# Designing a nanobody against PqqD

The target is coenzyme PQQ synthesis protein D (PqqD) from Micrococcus.

Target sequence: MTALRRTHPVAQVLVDDPVCTVVAHVPAGRAVVLQGASEVIWHRLPAAEEPALGASQLAAELAQETGVDVVVLEQQVLDMAADLAEQGLVELL

Starting nanobody, numbered sequentially along the chain: DVQLQASGGGSVQAGGSLRLSCVASQNVSDFYLMGWYRQVPGSQRERVALIADSGTSYAGSVEGRFTISRDNAKNSIYLQMNNLKPEDSAVYYCRAFSRGSYWGQGTQVTVSS

Predicted structure:
């Protein structure tokens, strides 16, 4: 079972038009624009100082909120978390 | 801020068809998902159809009769409603889901027997 949380330190800016979140490692990281699934997942993950969240638990929460099948959501969460981890934004534990 | 404009509702006889449209103020592929929900007075909004990069899903009561689609070039999603039944009468809402939930204005669908 994979657990997830954000890395540290990061800075973020919430943008409303178009809707996205811009994130970077401080002080010198490149900015990454998060939209769609990556933005949703990012905002649901605990901070680096907090206990990690299980991917299955996050998928269950999203399934309840959206009505999307939890099996589909868990795969999406894992795929997106892997992408975010490659960018240094998320830890897979 | 996200703006969603739904249209295409109206009155139709049972067995008929309608096509709902929803135009977004940004690329529809930028949202986690979009979809159509419906509400009759005194009830919660219920999911009708969802579309995301991962695919589509439908409520059981509409599967085989309704089709959701999107057109990225027009920043739009659609709901093709065929073989309409009186129980499909409701206010239909477009939703985009990303950092938050963004709802369009409702469009009334009325199906008479």
């Amino acid at each position: 079972m994979t657990a997830l949380r954000r890395t540290h330190p990061v800075a973020q800016v919430l943008v409303d038009d178009p809707v996205c979140t811009v994130v970077a490692h401080v002080p010198a990281g490149r900015a990454v624009v998060l939209q769609g699934a990556s933005e949703v997942i990012w905002h649901r993950l605990p901070a680096a100082e907090e206990p990690a969240l299980g991917a299955s638990q996050l998928a269950a929460e999203l399934a309840q909120e959206t009505g999307v099948d939890v099996v589909v959501l868990e795969q999406q969460v894992l795929d997106m978390a892997a992408d975010l981890a490659e960018q240094g934004l998320v830890e897979l534990l | 801020d996200v703006q969603l404009q739904a249209s295409g509702g109206g009155s139709v006889q049972a067995g008929g068809s309608l096509r709902l449209s929803c135009v977004a103020s940004q690329n529809v592929s930028d949202f986690y998902l979009m979809g159509w929900y419906r509400q009759v007075p005194g009830s919660q909004r219920e999911r009708v159809a969802l579309i995301a990069d991962s695919g589509t899903s439908y409520a059981g009561s509409v599967e085989g009769r309704f089709t959701i689609s999107r057109d990225n070039a027009k920043n739009s999603i659609y709901l093709q409603m065929n073989n309409l039944k009186p129980e499909d009468s409701a206010v239909y809402y477009c939703r985009a889901f990303s950092r938050g939930s963004y709802w369009g204005q409702g469009t009334q669908v009325t199906v008479s027997s």

All structures and binding effects here are computed estimates that experiments would have to confirm.

## Round 1

Suppose Q26M+S98Y+R99Y enters the starting binder, our first parent. What happens to binding? It likely weakens greatly.

In the parent, Arg99 of CDR3 forms salt bridges with target Asp16 and Glu39 and hydrogen bonds to the backbone of Val15 and Cys20. Binder Ser98 also bonds to Glu39, while Gln26 of CDR1 bonds to target Val19's backbone. The variant cannot be placed reliably, perhaps because methionine and bulky tyrosines cannot reproduce this polar network.

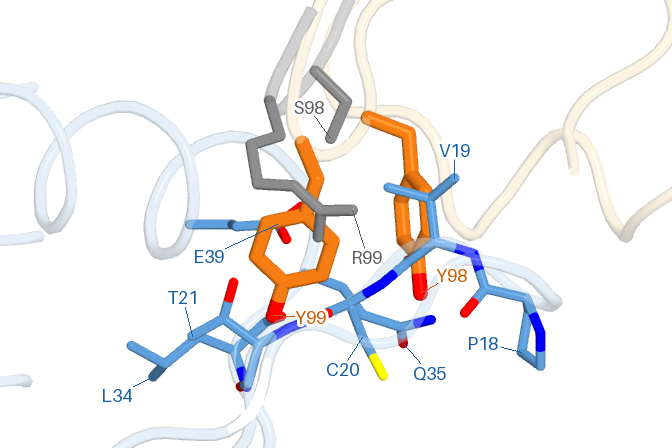
R99Y and S98Y on the parent's pose, old side chains gray and new ones orange, with target residues including Val19, Cys20 and Glu39 blue. Only one of the repeated predictions is pictured each time, with dashes for its possible hydrogen bonds; the text counts only contacts that most of the models share.

## Round 2

Does binding survive S98D+R99P intact? No, it is predicted to weaken sharply, and the parent stays.

No dependable complex emerges. Aspartate would put a negative charge where binder Ser98 bonds to the acidic target Glu39, and proline removes Arg99's positive charge while constraining the loop. Either could be responsible.

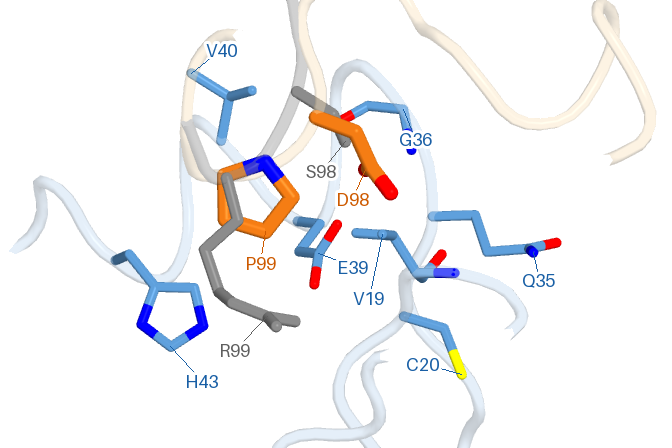
R99P and S98D on the parent's pose, with target Val19, Glu39 and His43.

## Round 3

After L33S+S98Y+R99L, how well does this binder bind? Probably far less well than the parent.

Binder Leu33 rests against target Thr66, and serine offers less surface for that contact. Leucine at 99 could supply nonpolar contact but no salt bridges. These are inferences, since the variant's position is uncertain.

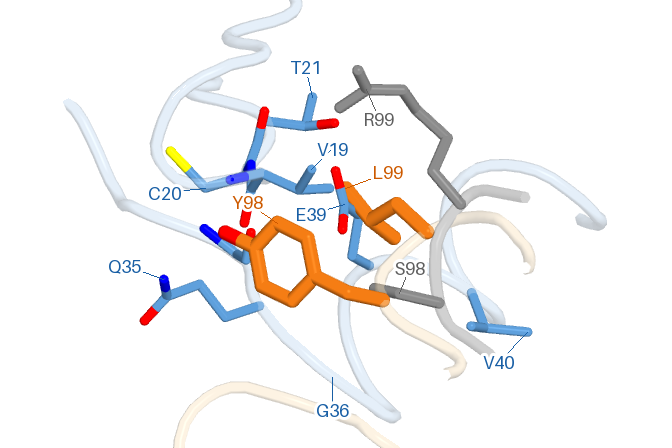
R99L and S98Y on the parent's pose, with target Val19, Gly36 and Glu39.

## Round 4

Is it true that L33R+L50I would impair recognition of the target? True, the predicted impairment is severe.

Binder Leu50 only grazes target Thr66 and Val68, whereas binder Leu33 lies directly against Thr66. A long, charged arginine may fit poorly there, but the variant has no trustworthy placement and neither change is tested alone.

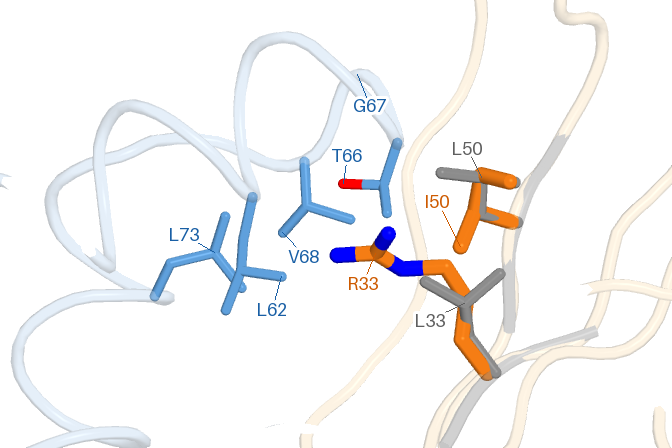
L33R and L50I on the parent's pose, with target Leu62, Thr66 and Val68.

## Round 5

Should we expect D30Y+Y32P+Y102G to keep, gain or lose binding? It is likely to lose some.

The parent's Asp30 shares a backbone hydrogen bond with target Gly36. Its Tyr32 covers target Gly36, Ala37 and Val40 and bonds to Gln76, while its Tyr102 only brushes target Val19. Proline may distort CDR1 as well as remove the ring, although the new contacts are unresolved.

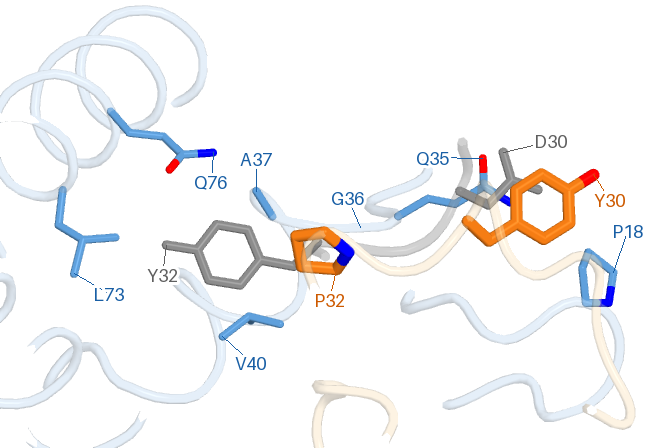
Y32P and D30Y with target Gly36, Ala37, Val40 and Gln76.

## Round 6

Is the D30N+R99S variant a stronger binder? No, it is predicted to bind about as well, so the parent stays.

Ser99 loses the salt bridges but still touches target His43 and hydrogen bonds to Glu39. Binder Asn30 makes only light contact. Elsewhere, binder Gln26 gains a bond to target Asp16's backbone, and binder Phe31 meets target Val19. Such gains may compensate, making Arg99 replaceable in this setting.

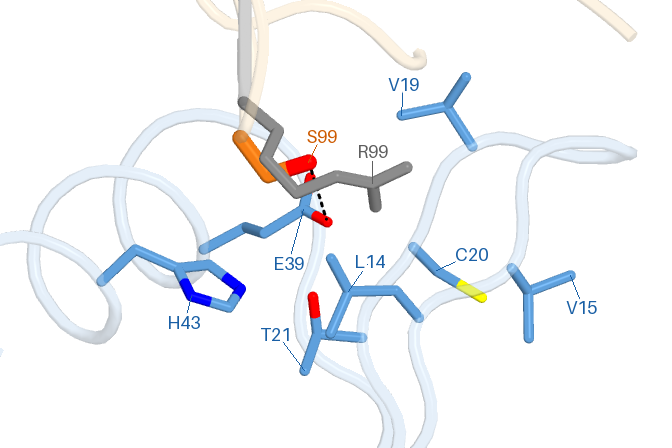
R99S with target Leu14, Glu39 and His43.

## Round 7

What would happen to binding if Y32M+L50I were introduced? It would likely improve greatly, and this variant becomes the parent.

Met32 keeps tyrosine's contacts with target Gly36, Ala37 and Val40 but gives up Gln76. A flexible, nonpolar side chain may suit this patch of small residues better than a rigid ring. Binder Ile50, like leucine, merely skims target Thr66 and Val68. The contacts point toward position 32, but the credit belongs to the pair.

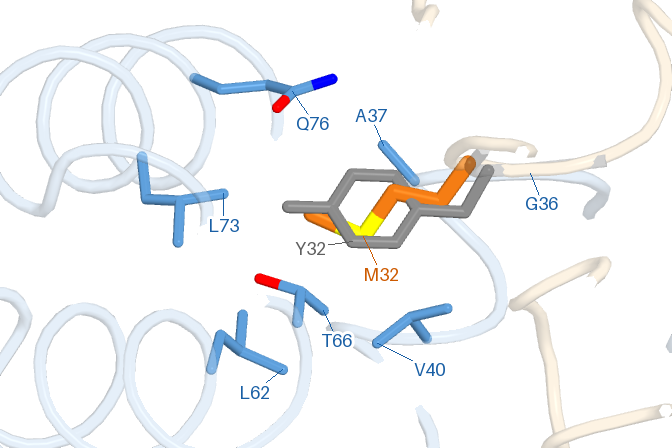
Y32M with target Gly36, Ala37, Val40 and Gln76.

## Round 8

Does binding come through Q26F+R95Y intact? No, it is expected to weaken.

Binder Gln26 and Arg95 hydrogen bond to the target backbone at Val19 and Glu65, respectively. Phe26 finds no lasting contact, and Tyr95 scarcely reaches target Thr66. The rings apparently offer too little in exchange for those bonds.

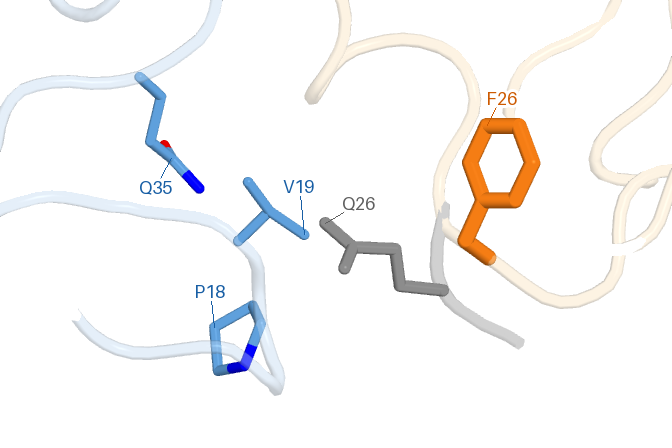
Q26F with target Pro18, Val19 and Gln35.

## Round 9

How well does the nanobody bind after D30N+M32H+R99S? Probably much less well than before.

D30N+R99S is tolerated in the starting design, so suspicion falls on polar histidine replacing Met32 against target Ala37 and Val40. Yet this parent may also depend more on Arg99, and there is no reliable structure to settle the matter.

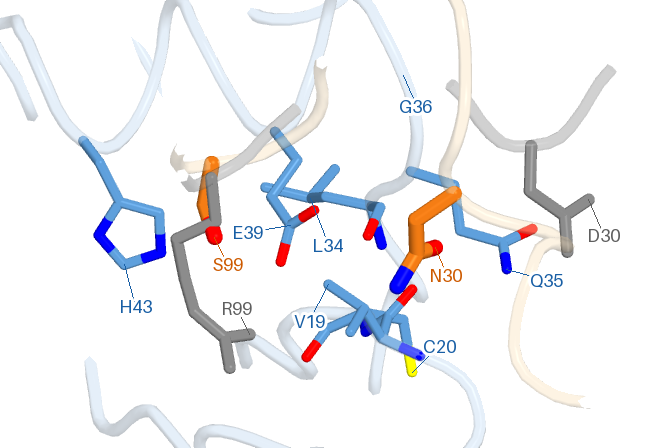
R99S and D30N on the parent's pose, with target Gln35, Gly36 and Glu39.

## Round 10

M32Q+R99K would impair recognition: true or false? True, and heavily so in the prediction.

Glutamine is close to methionine in size but brings an amide to a largely nonpolar patch. Lysine keeps the charge facing target Asp16 and Glu39 but lacks arginine's broad array of hydrogen bond donors. Both may contribute, though the variant's contacts remain unknown.

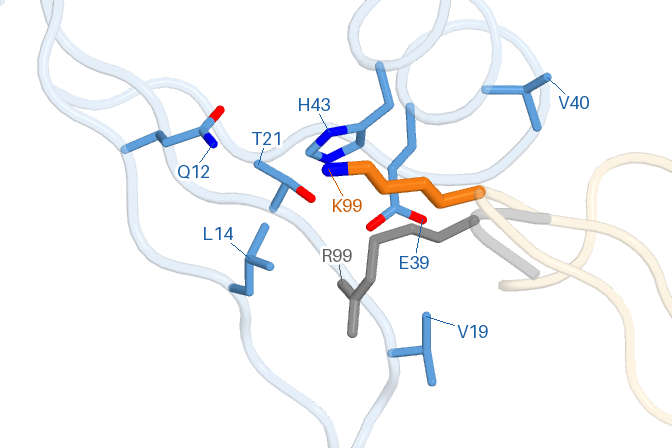
R99K on the parent's pose, with target Leu14, Glu39 and His43.

## Round 11

Would you expect M32K+R99S to keep, gain or lose binding? It is likely to lose a great deal.

Again no convincing arrangement appears. Lysine would bring a charge to Met32's place beside target Val40, which is plausibly costly, just as serine removes the salt bridges of binder Arg99.

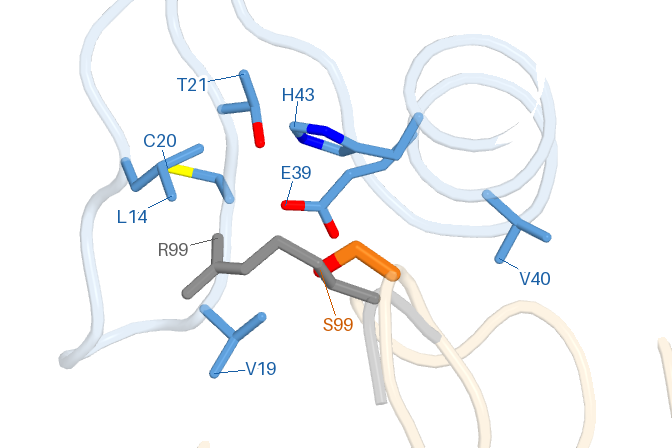
R99S on the parent's pose, with target Val19, Glu39 and His43.

## Round 12

Does D30Q+I50L+F97D make a stronger binder? No, probably a far weaker one.

The parent's Phe97 nestles against target Val40, Leu62 and Thr66, a poor setting for charged aspartate. Glutamine could also disturb binder Asp30's hydrogen bond to target Gln35, and I50L undoes part of round 7. With the complex unresolved, these effects cannot be separated.

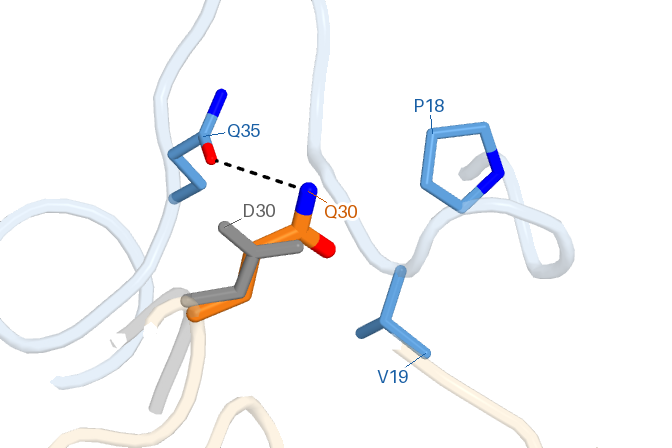
D30Q with target Pro18, Val19 and Gln35.

## Round 13

Suppose the binder carries A52L+R99D. What happens to binding? It probably weakens.

Leu52 reaches target Val72 and Gln76, where alanine has no stable contact. However, binder Asp99 holds none of arginine's partners, plausibly because target Asp16 and Glu39 repel it. The binder shifts, and its Gln26 loses contact with target Pro18 and the bond to Val19.

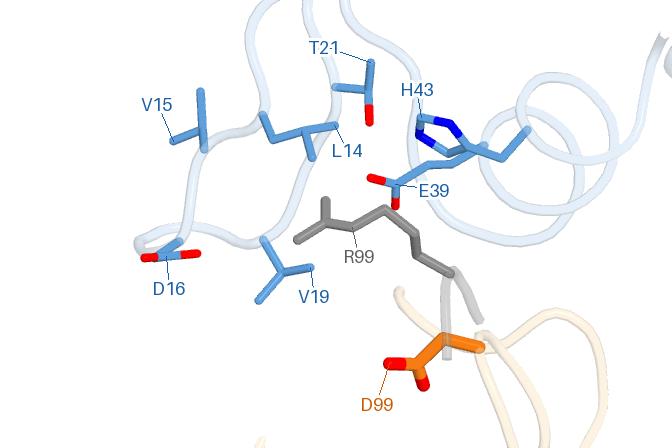
R99D with target Asp16, Glu39 and His43.

## Round 14

Can binding survive S54R+R99G intact? No, the modelled loss is large.

Binder Ser54 sits at the fringe, lightly touching target Val72 and Gln76. Glycine at 99 removes an extensively bonded side chain and may loosen CDR3. That seems the likelier cause, but the variant cannot be positioned well enough to tell.

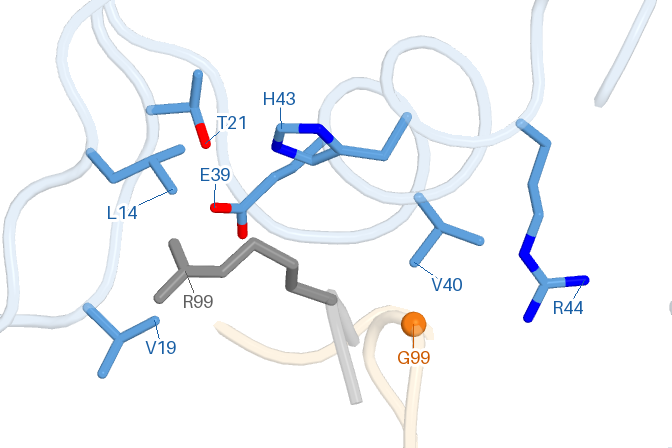
R99G with target Leu14, Glu39 and His43.

## Round 15

After M32S+I50L+R99S, how well does the design bind? Probably far worse than the parent.

The binder adopts a different pose, with Ser32 bonding to target Thr2, Leu50 meeting target Val71 and Gln75, and Ser99 just reaching target Thr2 and Leu92. Shrinking both Met32 and Arg99 may leave too little to hold the original site.

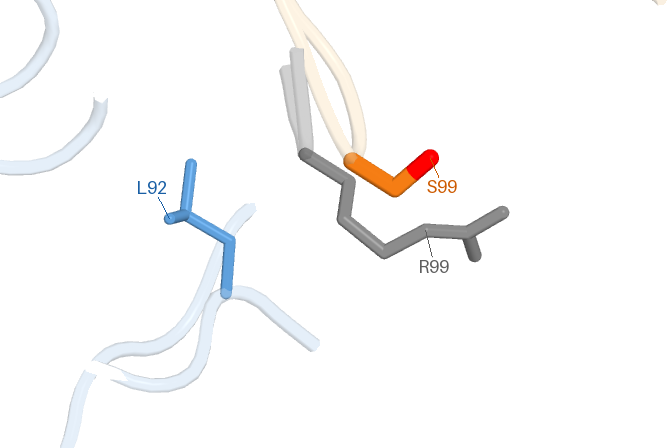
R99S with target Leu92, the parent laid onto the variant's pose.

## Round 16

Is it true that D30N+S54R would impair recognition? Not true; recognition is predicted to improve, and this becomes the parent.

Arg54 in CDR2 reaches farther than serine, lying against target Gln76 and forming a salt bridge with Asp79. Binder Asn30 retains aspartate's hydrogen bonds to target Gln35 and Gly36. The new charge pair is an attractive explanation, though the two changes arrive together.

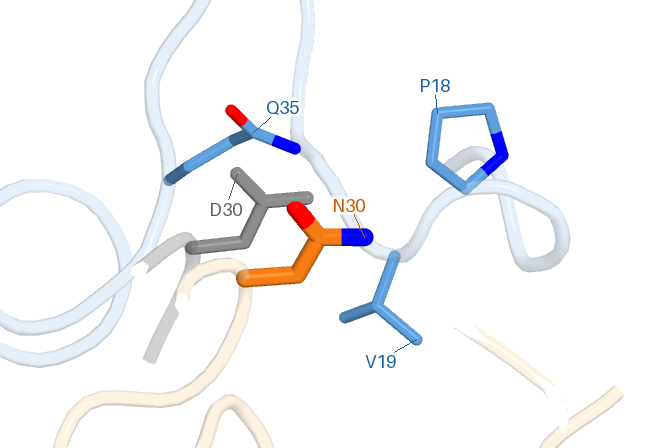
D30N with target Pro18, Val19 and Gln35.

## Round 17

Is R54E+F97G expected to keep, gain or lose binding? It is likely to lose ground.

Glu54 touches target Val72 and hydrogen bonds to Gln76, but the salt bridge to Asp79 is gone. Glycine removes binder Phe97's contact with target Val40 and Thr66. Both lost charge pairing and lost packing may matter.

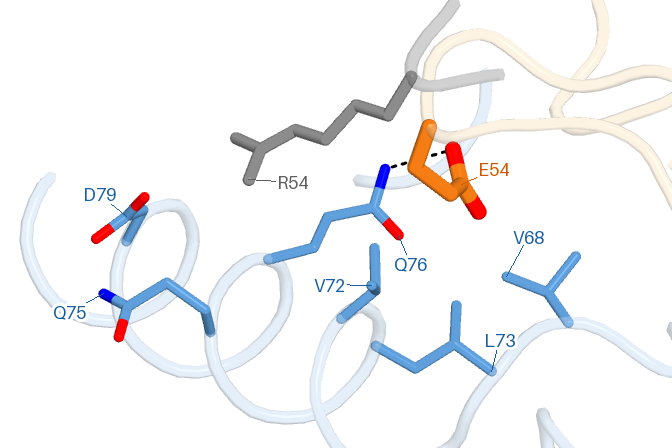
R54E with target Val72, Gln76 and Asp79.

## Round 18

Is N30D+M32Y+R54D a stronger binder? No, it is computed to be much weaker.

Asp30 keeps the backbone bond to target Gly36. Binder Tyr32 and Asp54 both hydrogen bond to target Gln76, but the bridge to Asp79 disappears, as does binder Gln26's bond to target Asp16. Bonding to Gln76 seems poor compensation, consistent with rounds 7 and 17.

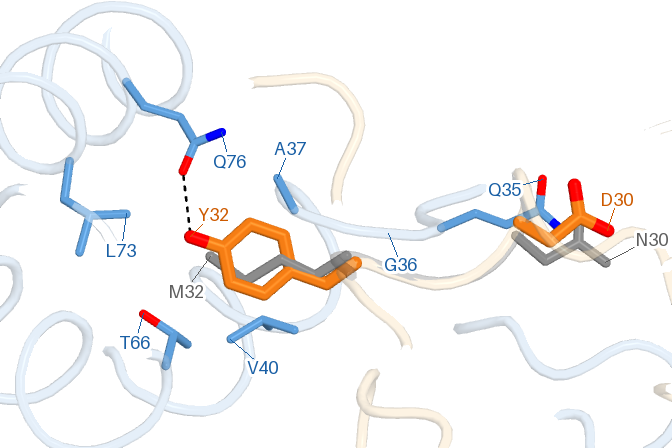
M32Y and N30D with target Gln35, Gly36, Val40 and Gln76.

## Round 19

Suppose L33T+R95K+S98T is introduced. What happens to binding? It likely improves, and all three changes are kept.

Thr98 preserves serine's hydrogen bond to target Glu39 and adds contact with Val19, plausibly through its extra methyl group. Binder Thr33 still meets target Thr66. Binder Lys95 loses arginine's bond to the backbone of target Glu65, so the contacts explain the combined gain only in part.

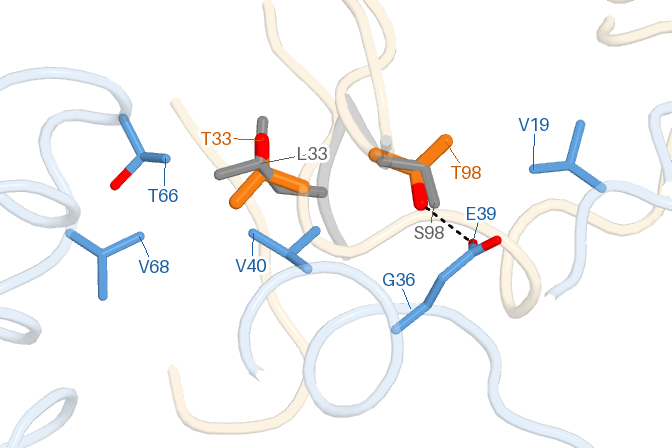
S98T and L33T with target Val19, Glu39 and Thr66.

## What does this target want from a binder?

The best design comes from round 19. It carries D30N+Y32M+L33T+L50I+S54R+R95K+S98T and is predicted to bind far better than the start, with a confidently modelled interface.

Final sequence: DVQLQASGGGSVQAGGSLRLSCVASQNVSNFMTMGWYRQVPGSQRERVAIIADRGTSYAGSVEGRFTISRDNAKNSIYLQMNNLKPEDSAVYYCKAFTRGSYWGQGTQVTVSS

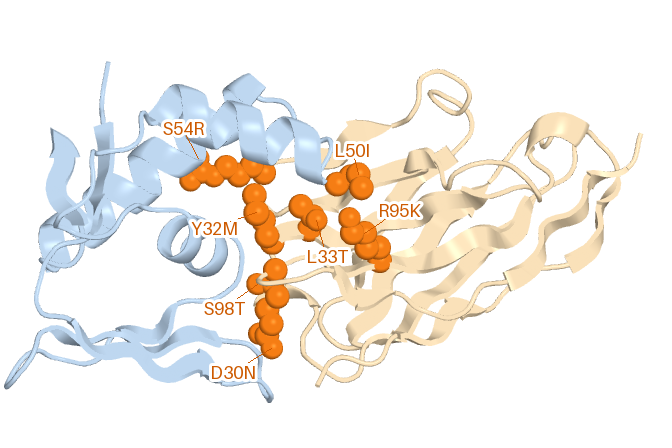
The whole final complex, target pale blue and binder pale orange, with side chains that differ from the start as orange spheres.

The predictions favor arginine opposite the target's acidic sites: binder Arg99 against Asp16 and Glu39, and binder Arg54 against Asp79. They favor nonpolar side chains around target Val40, with flexible methionine at binder position 32 and phenylalanine at 97. Polar binder residues complete the interface: Gln26 bonds to the target backbone, Asn30 to target Gln35 and Gly36, and the small Thr98 to target Glu39. Most of these preferences are inferred from combined changes.

The predictions discourage acidic residues at binder positions 54 and 97 to 99, polar residues or proline at 32, tyrosine at 98, and trading the backbone bonds of 26 and 95 for aromatic rings. Replacing Arg99 is especially risky, since every variant that does so fares worse except D30N+R99S in the starting design.